# A nanobody against a strand and helix of phosphomethylpyrimidine kinase

How does a binder cover a greasy surface bordered by charges while also satisfying an exposed backbone? This site on phosphomethylpyrimidine kinase poses that problem, with a strand offering hydrogen bonds beside a helix rich in aliphatic side chains and lysines. All structures here are computer models, and the effects on binding are predicted from them rather than measured.

Target: MRKKVLTIAGSDSSGGAGIQADLKTMISNGVYGMSCITVITAQNTTGVTKVLEVSPEILDEQLKCVFEDIFPDAVKIGMVSNSELIEVIVKNLKNILQRIL

Starting nanobody: QVQLQESGGGLVQAGGSLRLSCAASERTSGILLVGWFRQAPGREREFLAQIFWVIPDAYYAESVKDRTTISRDNAKNTVYLEMNNLNADDTGIYFCAAWTMGFEAFLGEFPYWGQGTQVTVSS

Predicted structure:
């Protein structure tokens, strides 16, 4: 199996940033890319008009689904300002790092 | 980019203690994880401890966990390493390392490293 990388980031409807840009980069480099969405944006090249942060519960479930099946070799975490979502990400990373350290 | 600066090294007598600081120059909330490592002359770099930035959890190498404490002061963007009951085998260069948001890292590895601070333990 190819190198597997998880991006934990926002969704950009324009495809120029967030998980969309990350997944495109991963495909271009022959990497098996996966994503966990932290925020949904209504966004184009001129700006962001609406945002919907995902709940901590659905973010936690996305992370569990990924790490219980296709365990990534590397992780990229986009900028997240919501402290509750940051805690979900970090608690999942703690459990994962305990498995490999 | 974040820059890490270690301090608090120097000469310590056997049986003594050290307290090292790792100051991050970046003033963002993007730090996820900070770790401490050391390297003795002619030996491979050794993991000592790591601490998460936003949860209280820390993890220690088994070889040092009984005499080592890692802690953080988020207001000062600083992580500390304390180690007691030092001996000659603790001599080496001590490094801090960090994983921050916006950067990809292989699990178990750190993308950013400080320059290190020398600790020398005398008898």
């Amino acid at each position: 199996m190819r190198k597997k990388v998880l991006t934990i980031a926002g969704s950009d409807s324009s495809g120029g940033a967030g998980i969309q840009a990350d997944l495109k980069t991963m495909i271009s480099n022959g990497v098996y890319g996966m994503s966990c969405i932290t925020v949904i944006t209504a966004q184009n090249t001129t700006g962001v008009t609406k945002v919907l942060e995902v709940s901590p519960e659905i973010l936690d479930e996305q992370l569990k689904c990924v790490f219980e099946d296709i365990f990534p070799d590397a992780v990229k975490i986009g900028m997240v300002s919501n402290s509750e979502l940051i805690e979900v990400i970090v608690k999942n990373l703690k459990n994962i790092l305990q498995r490999i350290l | 980019q974040v820059q890490l600066q270690e301090s608090g090294g120097g000469l310590v007598q056997a049986g003594g203690s050290l307290r090292l600081s790792c100051a991050a120059s970046e003033r963002t909330s993007g730090i996820l994880l900070v770790g401490w490592f050391r390297q003795a002359p002619g030996r491979e770099r050794e993991f000592l401890a790591q601490i998460f930035w936003v949860i209280p959890d820390a993890y220690y190498a088994e070889s040092v966990k009984d005499r080592t404490t890692i802690s953080r002061d988020n207001a000062k963007n600083t992580v500390y390493l304390e180690m007691n009951n030092l001996n000659a085998d603790d001599t080496g260069i001590y490094f801090c390392a960090a994983w921050t948001m916006g950067f990809e890292a292989f699990l178990g590895e750190f993308p950013y490293w400080g320059q290190g601070t020398q600790v020398t333990v005398s008898s």

Numbering runs sequentially along each chain, not by an antibody scheme. In the nanobody's CDR3 loop, Gly102, Ala105 and Leu107 form backbone hydrogen bonds with target Ile77, Val75 and Asp73, while CDR2 lies against the helix. Each candidate is compared with its parent, the best nanobody so far, and only improvements are carried forward.

## The strand and its neighboring helix

Problem: What happens with Ile55 to Val, Ala105 to Arg and Phe106 to Trp?

Solution: They are predicted to impair binding greatly. Val55 keeps target Val90 but misses Lys91 and Lys94. Arg105 preserves the backbone bond, Trp106 trades target Lys3 and Asp73 for Val5, and binder Glu104 loses its salt bridge to target Lys3.

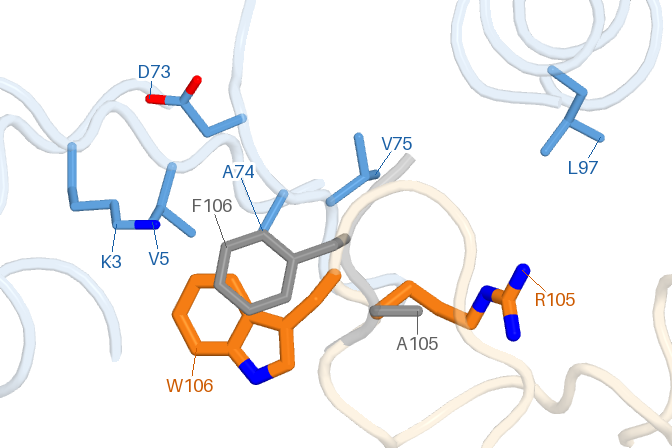
Phe106 to Trp and Ala105 to Arg, old side chains gray and new orange, with target Lys3, Val5, Ala74 and Val75 in blue. The close-ups each come from a single predicted structure, whose polar contacts are dashed; the text follows the consensus of the predictions, so the two can differ.

Problem: How do Leu32 to Phe and Gly108 to Pro fare?

Solution: The pair is predicted to be harmful. Phe32 reaches beyond target Ile77 to Ile89, Val90 and Leu93, and Pro108 meets target Ile100. Binder Val54, Ile55 and Met101 lose or exchange helix contacts, suggesting that added bulk displaces neighbors.

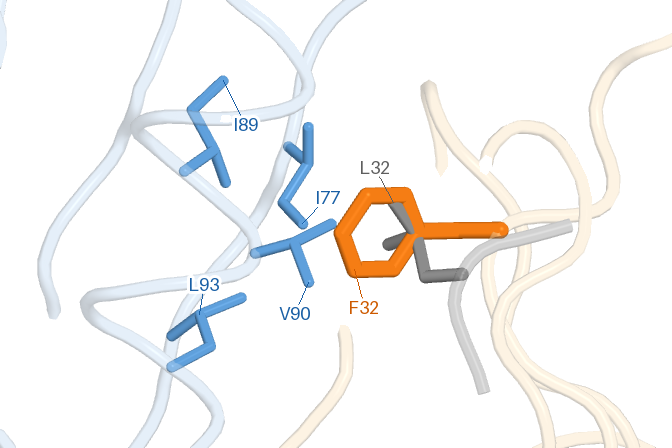
Leu32 to Phe beside target Ile77, Ile89, Val90 and Leu93.

Problem: What about Gly102 to Ile with Gly108 to Ala?

Solution: Binding is predicted to suffer severely, and no reliable pose emerges. A branched residue might hinder the backbone bond Gly102 makes with target Ile77, but neither substitution is tested alone.

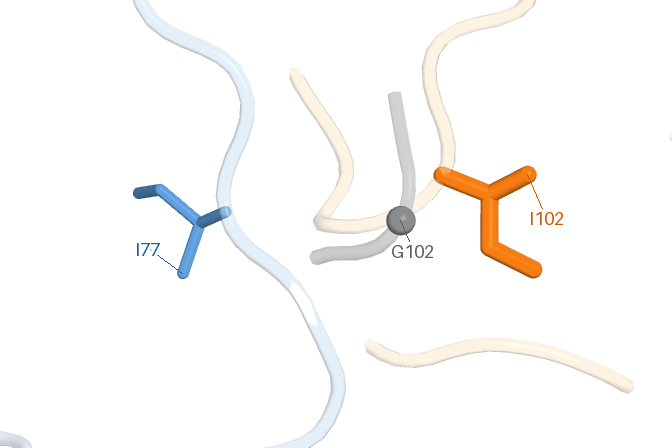
Gly102 to Ile beside target Ile77.

Problem: What follows from Trp99 to Tyr and Ala105 to Leu?

Solution: This candidate is predicted to impair binding. Trp99 covers target Val75, Ile77 and Leu93, whereas the smaller, more polar tyrosine finds no steady partner. Leu105 retains the backbone bond, but binder Glu104 loses its salt bridge.

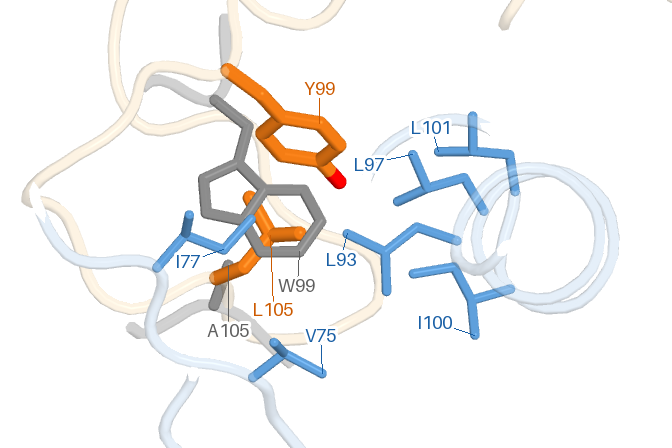
Trp99 to Tyr and Ala105 to Leu with target Val75, Ile77 and Leu93.

## The CDR2 and CDR3 surfaces

Problem: What do Phe52 to Asp, Ile55 to Pro and Asp57 to Gly do?

Solution: They are predicted to be very harmful, leaving the nanobody's placement uncertain. In the parent, Phe52 covers target Val90, Leu93, Lys94 and Leu97, Ile55 lies alongside, and Asp57 pairs with target Lys94. Losing both hydrophobic cover and a salt bridge is a plausible cause.

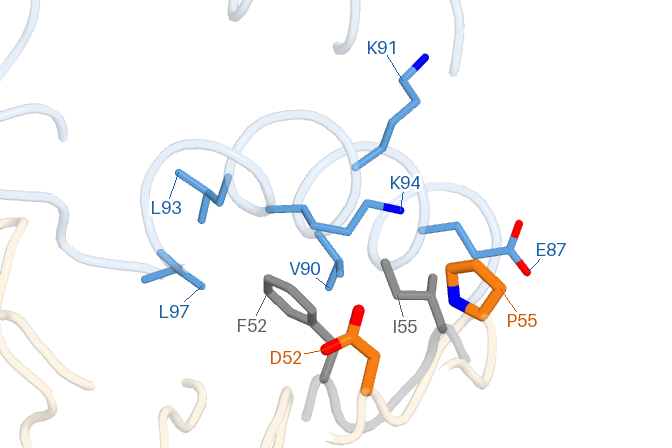
Phe52 to Asp and Ile55 to Pro against target Val90, Leu93, Lys94 and Leu97.

Problem: How does Ile55 to Asn with Gly108 to Val compare?

Solution: A large impairment of binding is predicted, with no dependable pose. Asparagine may suit target Val90 poorly, and valine may crowd the spot where glycine grazes target Leu97 and Ile100.

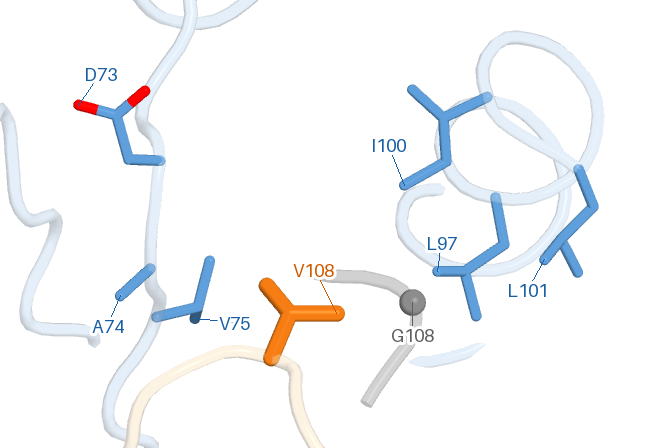
Gly108 to Val, laid onto the parent's pose, near target Leu97 and Ile100.

Problem: What comes of Asp57 to Asn, Gly102 to Asp and Ala105 to Gln?

Solution: They are predicted to impair binding sharply, and the complex cannot be modelled with confidence. The charge facing target Lys94 disappears while two small strand-pairing residues grow, and either change could matter.

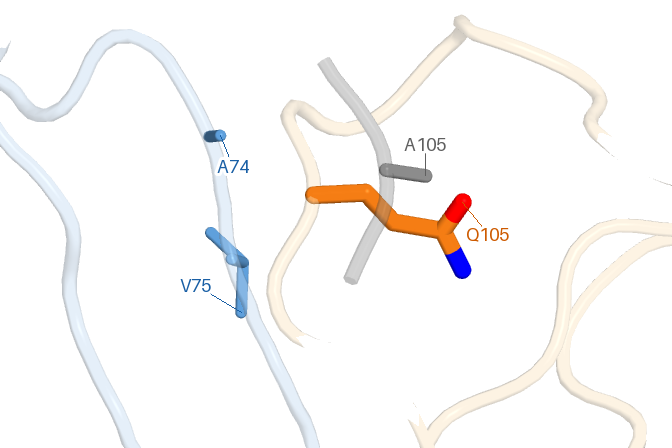
Ala105 to Gln, laid onto the parent's pose, beside target Ala74 and Val75.

Problem: And Ile55 to Tyr, Met101 to Ala and Ala105 to Phe?

Solution: The trio is predicted to be very harmful, with no trustworthy arrangement. Alanine probably cannot replace methionine's flexible reach across target Gly78, Met79, Val80 and Ile86, though the new rings may also fit badly.

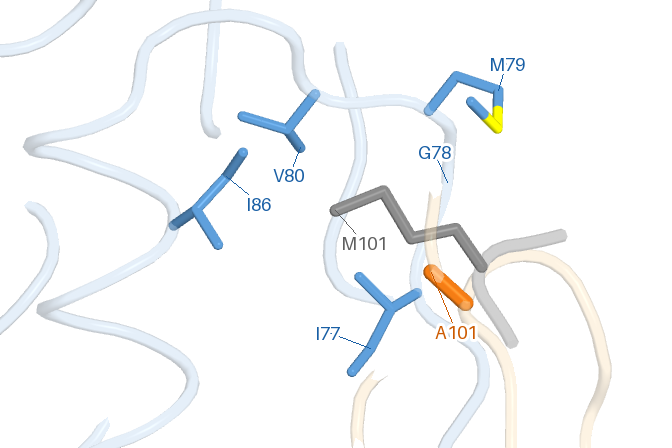
Met101 to Ala, laid onto the parent's pose, near target Met79, Val80 and Ile86.

Problem: What is the effect of Phe106 to Ile and Leu107 to Thr?

Solution: Predicted binding is greatly impaired. Leu107 nestles against target Phe71, Val75 and Leu97; the shorter, polar threonine loses that packing and the backbone bond to target Asp73. Ile106 only brushes target Asp73 and Ala74, where phenylalanine rests in the parent.

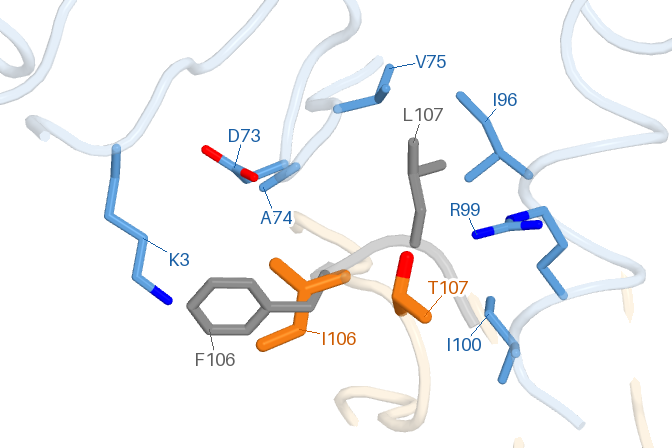
Leu107 to Thr and Phe106 to Ile near target Asp73, Ala74, Val75 and Ile100.

Problem: Where do Leu32 to Pro, Phe52 to Trp and Ile55 to Leu lead?

Solution: They are predicted to do great harm, and the pose is unresolved. Proline may distort CDR1 near target Ile77, or the reshaped CDR2 side chains may misfit around target Val90 despite remaining hydrophobic.

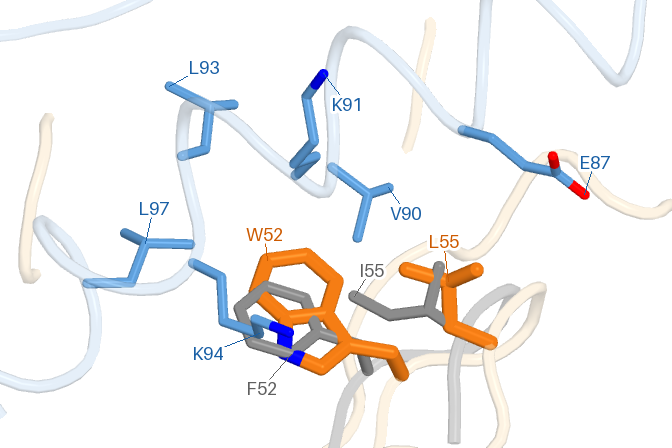
Phe52 to Trp and Ile55 to Leu against target Val90, Lys91 and Lys94.

## The charged rim and the helix face

Problem: How about Val54 to Ala with Glu104 to Lys?

Solution: The pair is predicted to improve binding and becomes the parent. Ala54 retreats from target Ile86 and Val90. Lys104 keeps target Ala74 but gives up Val5, Lys76 and the salt bridge to Lys3. These losses do not explain the gain, though they suggest that bridge is dispensable.

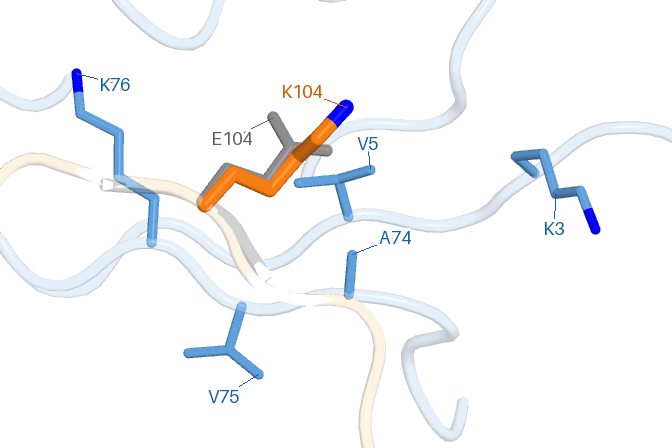
Glu104 to Lys near target Lys3, Val5, Ala74 and Lys76.

Problem: What do Gly30 to Pro and Phe52 to Tyr bring?

Solution: They are predicted to impair binding severely. Pro30 gains target Met79, but Tyr52 loses target Leu93 and Leu97, and binder Trp99 loses target Ile77. The added hydroxyl may be unwelcome among leucines.

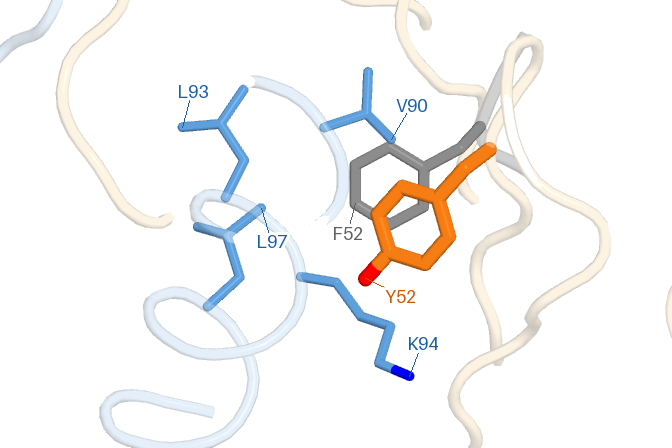
Phe52 to Tyr against target Val90, Leu93, Lys94 and Leu97.

Problem: What happens with Phe103 to Val and Phe106 to Arg?

Solution: This combination is predicted to be helpful, and both substitutions carry forward. Position 103 still only skims target Val75 and Lys76. Arg106 gives up packing against target Asp73 and Ala74 and sits near the like-charged target Lys3, so the contacts leave the benefit unexplained.

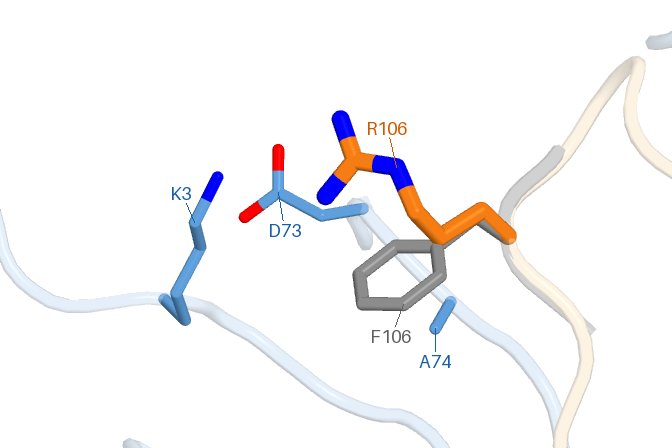
Phe106 to Arg near target Lys3, Asp73 and Ala74.

Problem: How do Ile55 to Glu and Met101 to Val fare?

Solution: Considerable harm to binding is predicted. Glu55 exchanges contact with target Lys91 for a salt bridge to target Lys94, while Val101 keeps target Met79 but loses Val80 and Ile86. The new charge pair apparently cannot repay the lost packing.

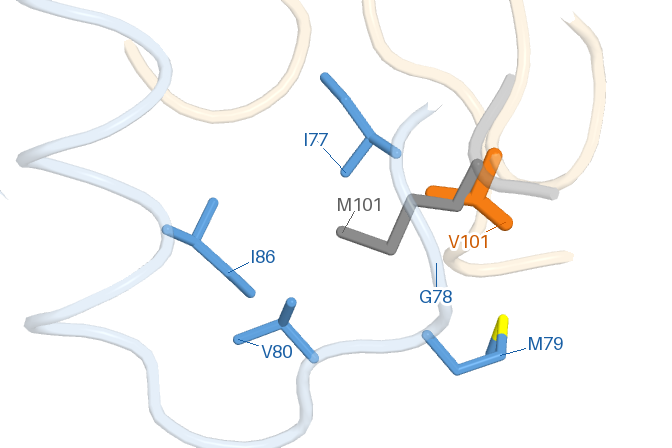
Met101 to Val near target Met79, Val80 and Ile86.

## CDR1 and CDR3 along the strand

Problem: What about Ser29 to Glu with Val103 to Glu?

Solution: They are predicted to impair binding. Position 29 loses its faint touch on target Met79, and Glu103 forms no salt bridge with nearby target Lys76. Both charges lack target partners, although such marginal contacts explain little.

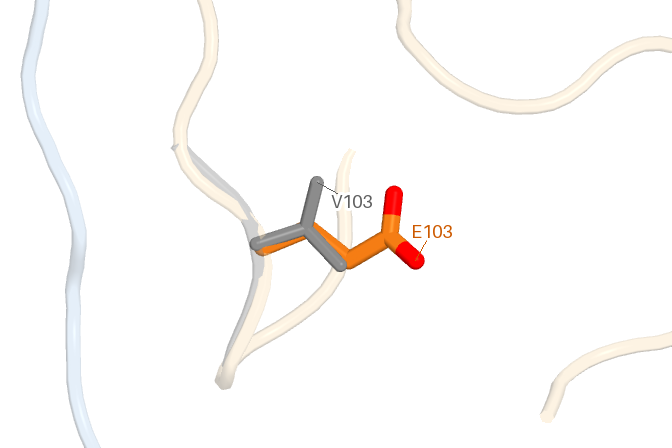
Val103 to Glu, with no target residue close enough to draw.

Problem: What follows from Arg106 to Phe and Glu109 to Gly?

Solution: This candidate is predicted to be very harmful. Phe106 regains target Asp73 and Ala74, and position 109 has no steady target contact before or after. The contacts offer no explanation; glycine might loosen the loop.

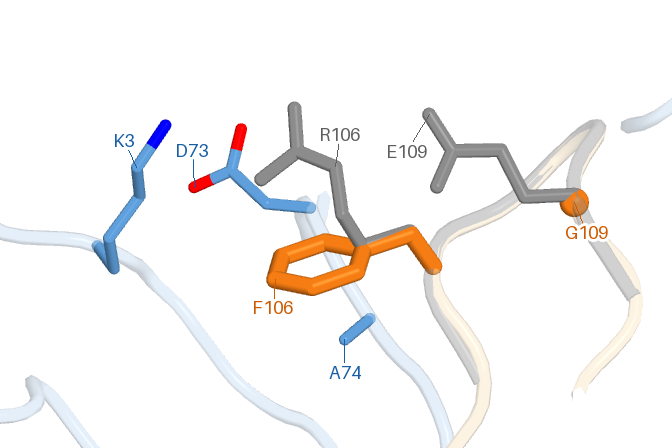
Arg106 to Phe and Glu109 to Gly with target Lys3, Asp73 and Ala74.

Problem: What comes of Leu32 to Ile, Lys104 to Leu and Arg106 to Phe?

Solution: Together they are predicted to improve binding, and all are kept. Ile32 holds target Ile77, Leu104 trades target Val5 for Val75 and Lys76, and Phe106 regains target Asp73 and Ala74. Binder Leu107 adds target Pro72 and Ile96. Replacing positive charges with nonpolar surface near target lysines may help, though no substitution is isolated.

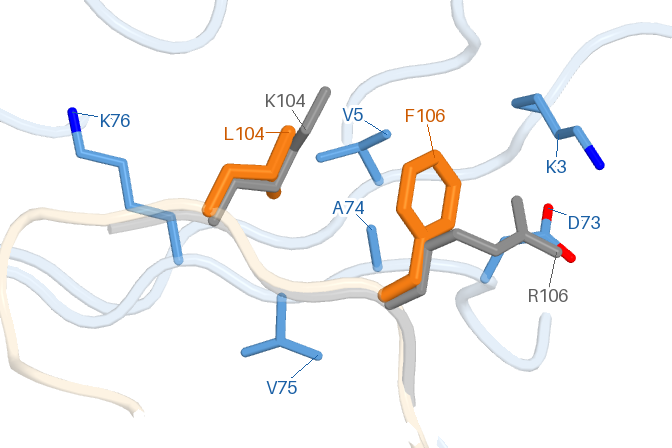
Lys104 to Leu and Arg106 to Phe near target Lys3, Asp73, Ala74, Val75 and Lys76.

## The whole interface

This last candidate is the best overall and is predicted to bind far better than the start. It carries Leu32 to Ile, Val54 to Ala, Phe103 to Val and Glu104 to Leu, with Phe106 restored.

Final nanobody: QVQLQESGGGLVQAGGSLRLSCAASERTSGIILVGWFRQAPGREREFLAQIFWAIPDAYYAESVKDRTTISRDNAKNTVYLEMNNLNADDTGIYFCAAWTMGVLAFLGEFPYWGQGTQVTVSS

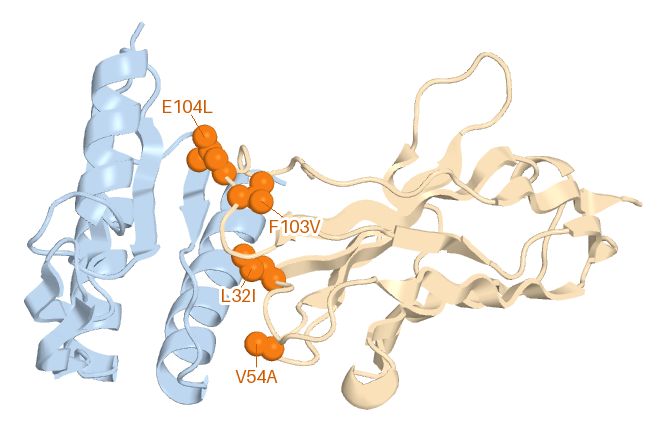
The final complex, target pale blue and binder pale orange, with side chains that differ from the start as orange spheres.

What does this target want? Because substitutions come in groups, each preference is an inference. Along the strand, the predictions favor backbone pairing through small Gly102 and Ala105 and hydrophobic Leu107, with large Trp99 and long Met101 bridging toward the helix. On the helix, they favor nonpolar Phe52 and Ile55, plus acidic Asp57 facing target Lys94.

Binder positions 54, 103, 104 and 106 allow more variety, with Leu104 and Phe106 in the best combination, and position 32 fares best as an aliphatic residue. The predictions disfavor enlarging Gly102, Ala105 or Gly108, shortening the hydrophobic anchors, or making them polar, even when a new salt bridge appears.